# Minibinder substitutions against an OmpH family protein

The target is an OmpH family outer membrane protein from Burkholderiaceae.

Target sequence: MLTGTFSKHVMCATALAAALFTGIAHAQEARIAAVNSDRILRESVAAQSAQKKLEGEFAKRDKELQGMAQKLKSMSDELDKNGTTMSVSDRAQKQRDLSALDTDFQRKQREFREDLNQRRNEELAAVLERANKVIKQIAEQQHYDLIVQEAVYVSPRIDITDQVLKALAATSNGGTN

Starting minibinder: MTLAELYKIYVAVQRAYYEVFKASFFDPVPDLKGFSPEEQERLDALEREMDDLSRRIREKRRR

The predicted pose of the binder on its target:
């Protein structure tokens, strides 16, 4: 019976050693990365392109509004200076012209403010959507368990902000122009 | 205040509004959303001023 007992002890030691290696294999560390959202907004080509697009879209309308207001000022000055020496018909026509331009100016001014707010929100939402998509793709490809945006401290080793910025730029190049 | 002066002020207020909007687009924007509370209050104040000018212009035109 010594041979049978010895064999059972050897098998138990082997099983115990295998259990120890299995336990060690289960002690895997979580993969964590960090992203600096402020840098994405300031440095991403996507965000900078969105700002330039908005500035270009509204610069012409701003100039148009300034021109309309200058004309309204000029017409108002003319009525104040010359109104008593105008014919009744000429004064009435000038007042109708001023009223029509003022109505158009007021409408375009409201549209400008509304459109500016709406277009900004649309462009920022588009940048956010692209940034989140890129971050998720990196997390899946590199097997991150958690990506944080708000931290008191981030070591350079876990900061993936530059990687996100490069990936965002790559997704923008084909469609920017 | 004359109607002409009201239009001149209106344009100046609208330009201030647009400059705040442009300057705030990439200023430390919290979480890709909106304006800071201070920036939003500034924009709201300029909007109220433009609405008041619109009212005063309509009143002047009725004389």
């Amino acid at each position: 019976m010594l041979t049978g007992t010895f064999s059972k002890h050897v098998m138990c030691a082997t099983a115990l050693a295998a259990a120890l290696f299995t336990g060690i294999a289960h002690a895997q560390e979580a993969r964590i990365a960090a992203v600096n959202s402020d840098r994405i907004l300031r440095e991403s080509v996507a965000a900078q392109s969105a700002q330039k697009k908005l500035e270009g879209e509204f610069a012409k309308r701003d100039k148009e509004l300034q021109g309309m207001a200058q004309k309204l000022k000029s017409m108002s000055d003319e009525l104040d200076k010359n109104g008593t020496t105008m014919s009744v018909s000429d004064r009435a026509q000038k007042q109708r012209d001023l009223s029509a331009l003022d109505t158009d100016f007021q409408r375009k001014q409201r549209e400008f403010r509304e459109d500016l707010n709406q277009r900004r929100n649309e462009e920022l939402a588009a940048v956010l959507e692209r940034a989140n998509k890129v971050i998720k793709q990196i997390a899946e490809q590199q097997h991150y368990d958690l990506i944080v945006q708000e931290a008191v401290y981030v070591s350079p080793r876990i900061d993936i902000t530059d990687q996100v910025l490069k990936a965002l730029a790559a997704t923008s190049n084909g469609g920017t122009n | 205040m004359t109607l002409a002066e009201l239009y001149k002020i209106y344009v100046a207020v609208q330009r201030a509004y647009y400059e705040v909007f442009k300057a705030s687009f990439f200023d430390p924007v919290p979480d890709l959303k909106g304006f800071s509370p201070e920036e939003q209050e500034r924009l709201d104040a300029l909007e109220r001023e433009m609405d008041d000018l619109s009212r005063r212009i309509r009143e002047k035109r009725r004389r």

Every structure and binding outcome here is computed, and nothing is measured.

## Round 1

With leucine 3 to valine, phenylalanine 21 to leucine and phenylalanine 35 to asparagine, predicted binding falls far behind the starting design's. Val3 still meets target Ser76, but Leu21 loses target Asn117, and Asn35 only grazes target Arg120, where the ring once packed. The lost aromatic surface may be responsible.

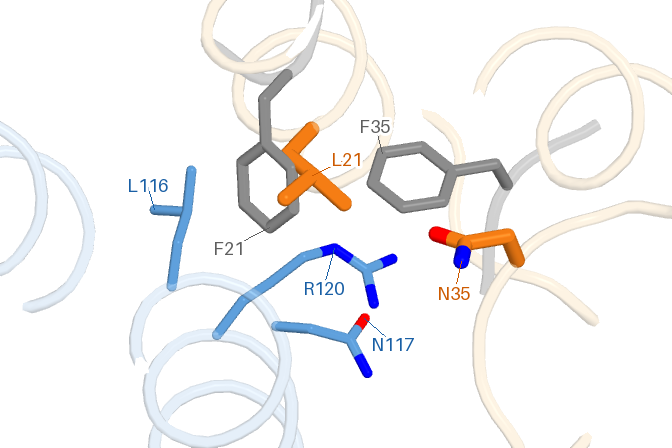
Phenylalanine 21 to leucine and phenylalanine 35 to asparagine near target Leu116, Asn117 and Arg120, with old side chains gray, new ones orange and target residues blue. The close-ups each come from a single predicted structure, whose polar contacts are dashed; the discussion ignores those that don't recur across predictions.

## Round 2

Swapped into the starting design, phenylalanine 25 to leucine and glutamate 47 to glutamine impair predicted binding. The smaller loop residue Leu25 keeps target Leu54 and Arg120 but lets go of Gln51 and Leu124. Gln47 gains a hydrogen bond to target Arg113, apparently too little compensation.

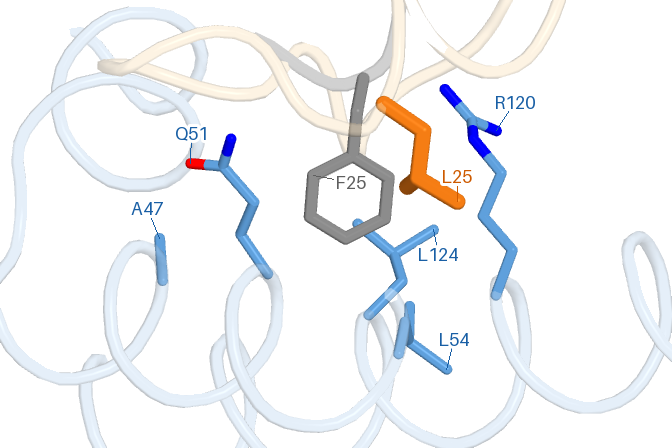
Phenylalanine 25 to leucine near target Gln51, Leu54, Arg120 and Leu124.

## Round 3

Together, phenylalanine 26 to arginine and isoleucine 57 to arginine greatly weaken predicted binding. Phe26 had rested against target Ala47 and Gln51, while Ile57 hardly reached the target. The variant cannot be placed reliably, so no new contacts explain the loss.

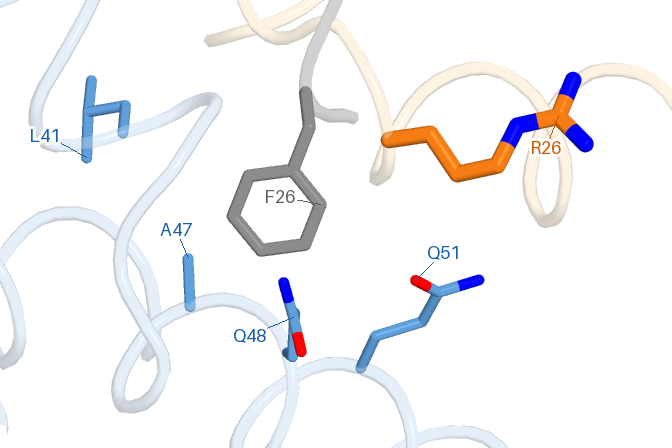
Phenylalanine 26 to arginine near target Leu41, Ala47 and Gln51.

## Round 4

The binder bearing phenylalanine 25 to arginine and proline 28 to alanine is predicted to engage the target more tightly than the starting design. Arg25 trades the ring's packing for a backbone hydrogen bond with target Arg120. Ala28 packs against target Asp38, whereas proline had no lasting contact. Removing the rigid proline may let the loop settle differently. Both substitutions carry forward.

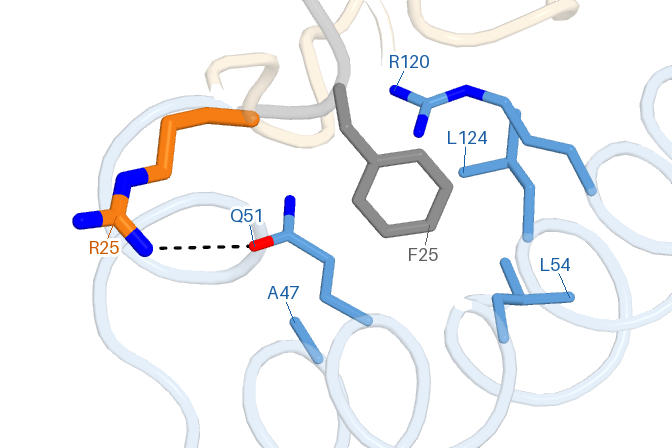
Phenylalanine 25 to arginine near target Gln51, Leu54, Arg120 and Leu124.

## Round 5

With lysine 33 to tryptophan and serine 54 to threonine, modelled binding trails that of the best design so far. Like the lysine, Trp33 only skims target Arg120 and Asn121, and Thr54 keeps the hydrogen bond to target Gln106. Binder Arg61 stops packing on target Asp102, but the contacts offer no clear cause.

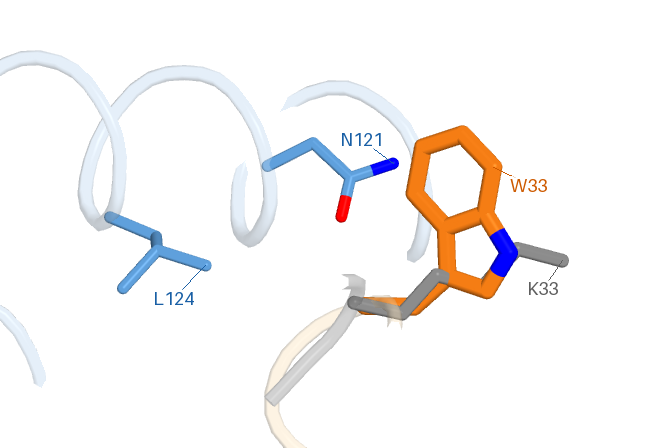
Lysine 33 to tryptophan near target Asn121 and Leu124.

## Round 6

Introducing tyrosine 18 to aspartate and arginine 25 to threonine severely impairs predicted binding. Tyr18, on the first helix, had packed against target Phe58, Phe112 and Leu116 and hydrogen bonded to the backbone of Glu55 and Ala59. Aspartate gives this up and puts negative charge beside target Asp62. Thr25 retains the backbone bond to target Arg120, making position 18 the likelier cause.

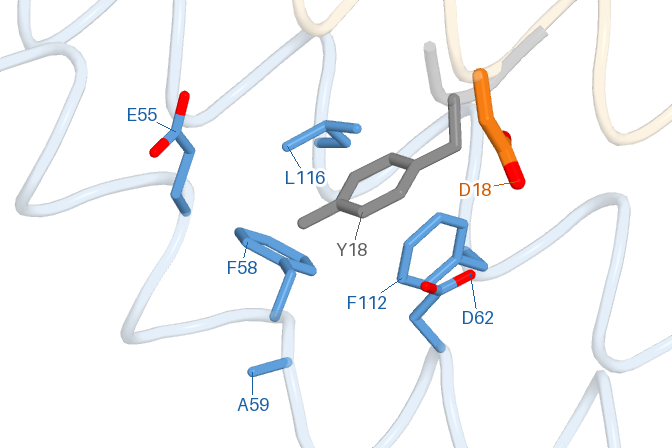
Tyrosine 18 to aspartate near target Phe58, Asp62, Phe112 and Leu116.

## Round 7

The effect of tyrosine 18 to arginine with aspartate 27 to phenylalanine is to weaken predicted binding sharply. Arg18 forms a salt bridge with target Asp62 but abandons the hydrophobic patch. Phe27 removes a like charge near target Asp38 and merely brushes Leu41. With the previous round, this suggests that neither charge replaces the ring at 18.

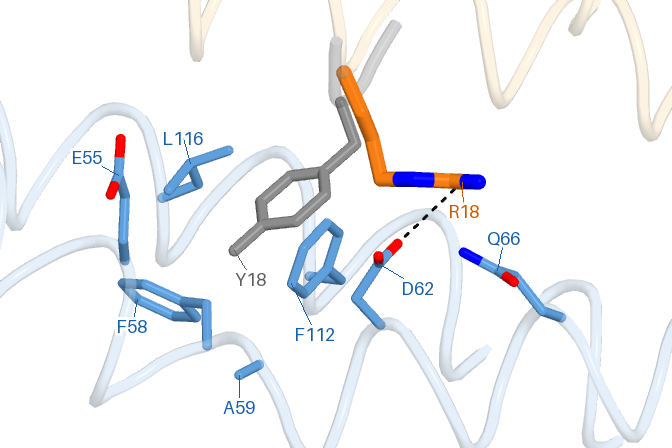
Tyrosine 18 to arginine near target Phe58, Asp62, Gln66 and Phe112.

## Round 8

A binder carrying arginine 15 to tryptophan and tyrosine 17 to leucine is expected to bind far less tightly than the best design so far. Arg15 had only grazed target Gln66 and Gln70, while Tyr17 lay against target Phe112 and Arg113. Losing that ring could matter, but the new arrangement is too uncertain to say.

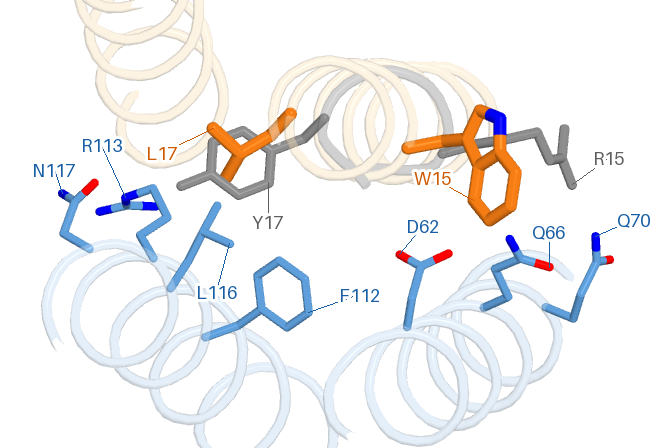
Tyrosine 17 to leucine and arginine 15 to tryptophan near target Gln66, Gln70, Phe112 and Arg113.

## Round 9

With leucine 3 to histidine, aspartate 27 to glutamate and aspartate 51 to glutamate, predicted binding lags far behind the best design so far. The more polar His3 loosens the packing on target Ser76. Glu27 remains near the like charge of target Asp38, and Glu51 keeps the salt bridge to target Arg113. These modest shifts leave the size of the loss unexplained.

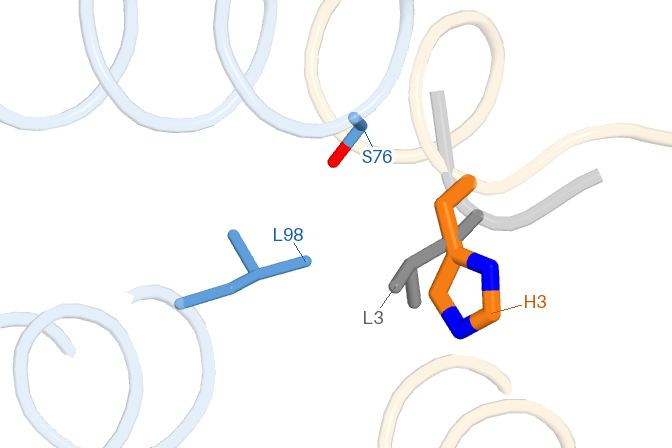
Leucine 3 to histidine near target Ser76 and Leu98.

## Round 10

Swapping in serine 24 to valine and lysine 33 to glutamine strongly impairs modelled binding. Lacking a hydroxyl, Val24 loses the hydrogen bond to target Arg120, and Gln33 gives up the lysine's light contacts there. The loop probably depends on this polar attachment.

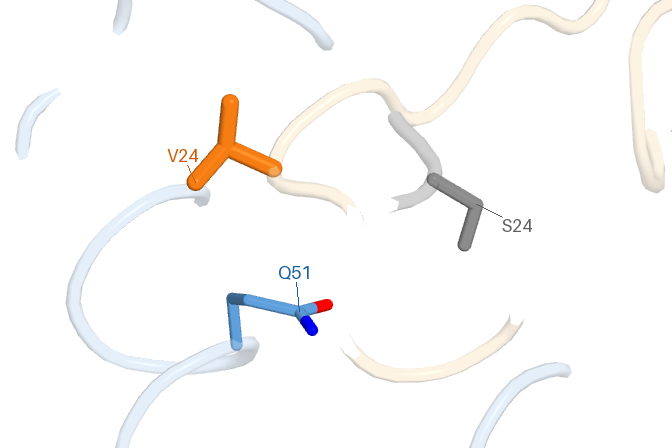
Serine 24 to valine near target Gln51, with the old binder laid onto the new pose.

## Round 11

In combination, lysine 8 to glutamine, phenylalanine 26 to isoleucine and aspartate 27 to threonine weaken predicted binding. Gln8 still packs on target Lys73, and Thr27 removes the like charge beside target Asp38. Ile26 keeps target Leu41 and Leu124 but loses Ala47, Ala50 and Arg120, suggesting that this site needs the broader ring.

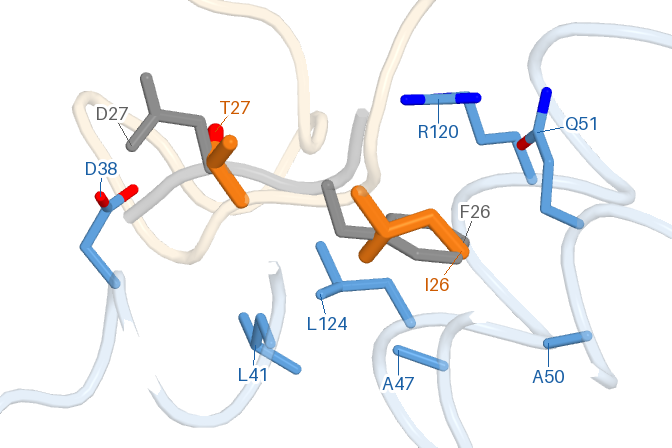
Phenylalanine 26 to isoleucine and aspartate 27 to threonine near target Asp38, Leu41, Ala47, Ala50 and Leu124.

## Round 12

The binder bearing glutamine 14 to histidine and phenylalanine 35 to tyrosine is predicted to bind more tightly than the best design so far. His14 preserves the hydrogen bonds to target Asp62 and Gln109 and the packing on Leu65, while also reaching Phe112. A polar ring plausibly suits this mixed site. Tyr35 rests on target Arg120 as phenylalanine did. Both substitutions are kept.

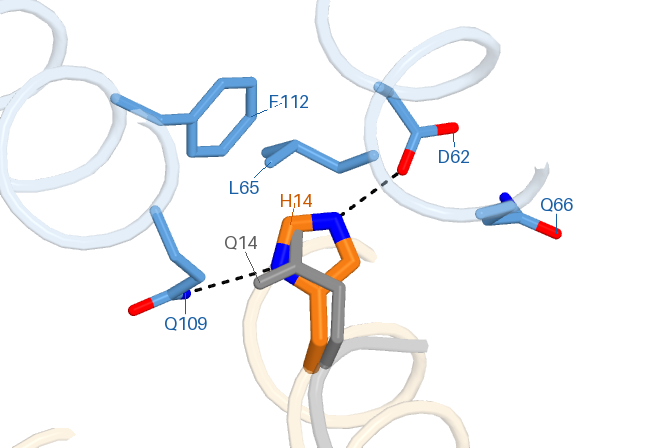
Glutamine 14 to histidine near target Asp62, Leu65, Gln109 and Phe112.

## Round 13

With alanine 4 to glutamine, arginine 15 to threonine and glycine 34 to glutamine, computed binding falls short of the best design so far. Gln4 shifts from target Ser76 toward Lys73, and Thr15 keeps a hydrogen bond to target Gln66 but no longer packs there. Gln34 adds hydrogen bonds to target Asn117 and Asn121. Lost packing or lost glycine flexibility may outweigh them.

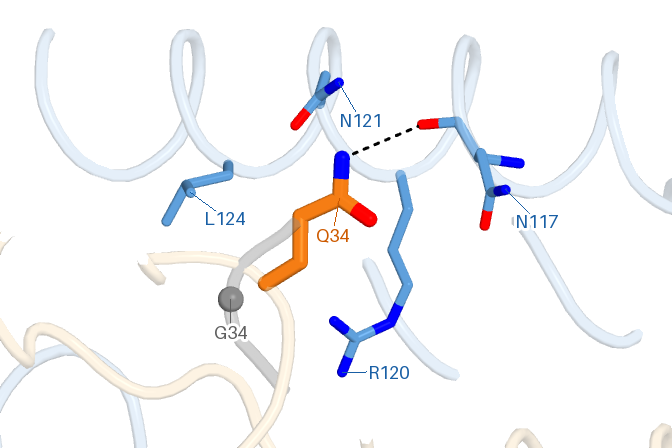
Glycine 34 to glutamine near target Asn117, Arg120 and Asn121.

## Round 14

Introducing valine 11 to leucine, aspartate 27 to threonine and valine 29 to asparagine boosts predicted binding. The longer Leu11 extends from target Gln66 and Ala69 to Gln70. Thr27 presumably relieves repulsion from target Asp38, though it also appeared in the weaker round 11 variant. Position 29 stays clear of the target. All three carry forward, their separate contributions unknown.

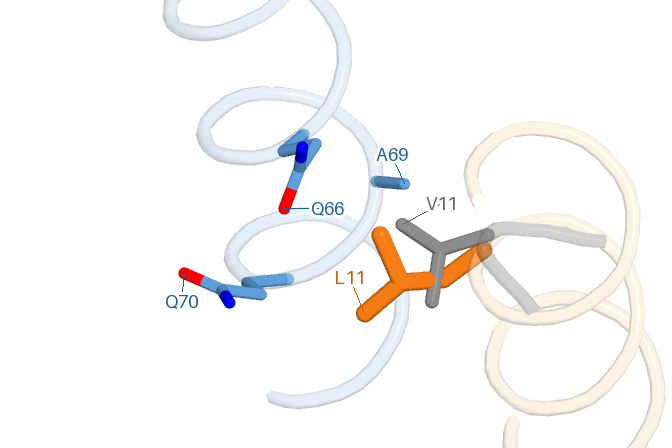
Valine 11 to leucine near target Gln66, Ala69 and Gln70.

## Round 15

Together, leucine 11 to alanine and glutamate 47 to aspartate leave predicted binding about where it is. Ala11 retains only a faint touch on target Ala69, while Asp47 turns packing on target Arg113 into a salt bridge. The effects may cancel, or both may be small. Neither substitution is kept.

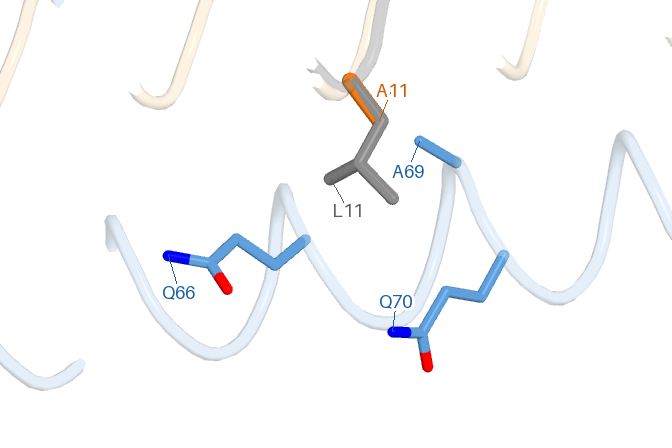
Leucine 11 to alanine near target Gln66, Ala69 and Gln70.

## Round 16

The binder with alanine 4 to asparagine, tyrosine 17 to tryptophan and phenylalanine 21 to tryptophan is expected to bind less tightly than the best design so far. Asn4 adds hydrogen bonds to target Ser76 and Asp77, Trp17 gains target Phe112 and Leu116, and Trp21 gains target Arg120. Between them, however, binder Tyr18 loses its packing on target Phe58 and its hydrogen bonds to the target backbone. The larger rings may crowd it out of position.

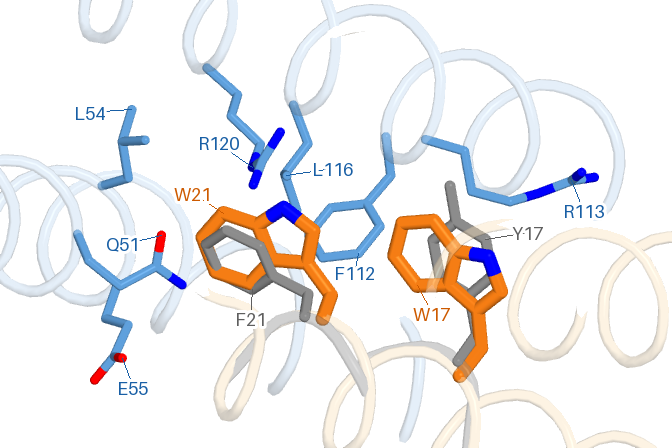
Phenylalanine 21 to tryptophan and tyrosine 17 to tryptophan near target Leu54, Phe112, Leu116 and Arg120.

## What the predictions favor

The best design overall comes from round 14 and combines Leu11, His14, Arg25, Thr27, Ala28, Asn29 and Tyr35. Its interface is modelled confidently, and its predicted binding far exceeds the starting design's.

Final minibinder: MTLAELYKIYLAVHRAYYEVFKASRFTANPDLKGYSPEEQERLDALEREMDDLSRRIREKRRR

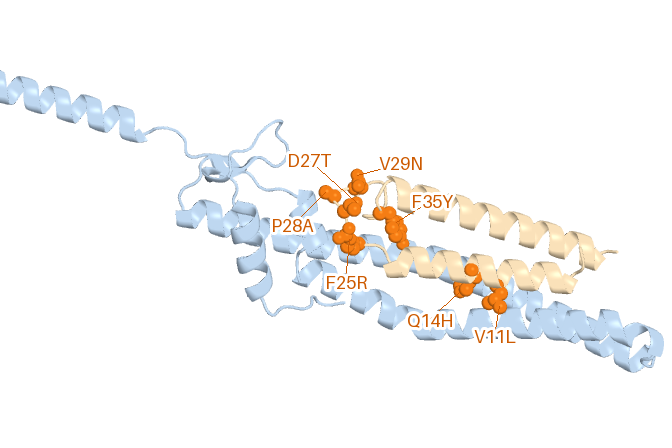
The final complex, with the target pale blue, the binder pale orange and side chains that differ from the start as orange spheres.

Because substitutions come in groups, each positional preference is an inference. On the binder's first helix, the predictions favor tyrosine at 18 against target Phe58 and Phe112, flanked by Tyr17 and Phe21. Position 14 suits a polar ring linking target Asp62 and Gln109, while bulk at 11 seems less essential.

In the loop, they favor phenylalanine at 26 against target Leu41, Ala47 and Leu124, a small Ala28, and a neutral residue at 27 beside target Asp38. Target Arg120 is held by the hydroxyl of binder Ser24, the backbone at 25, 33 and 34, and an aromatic ring at 35. On the second helix, acidic residues at 47 and 51 complement target Arg113.

The predictions argue against placing charge at 18, removing the rings at 17, 21, 26 or 35, losing the hydroxyl at 24, and enlarging both of Tyr18's aromatic neighbours at once.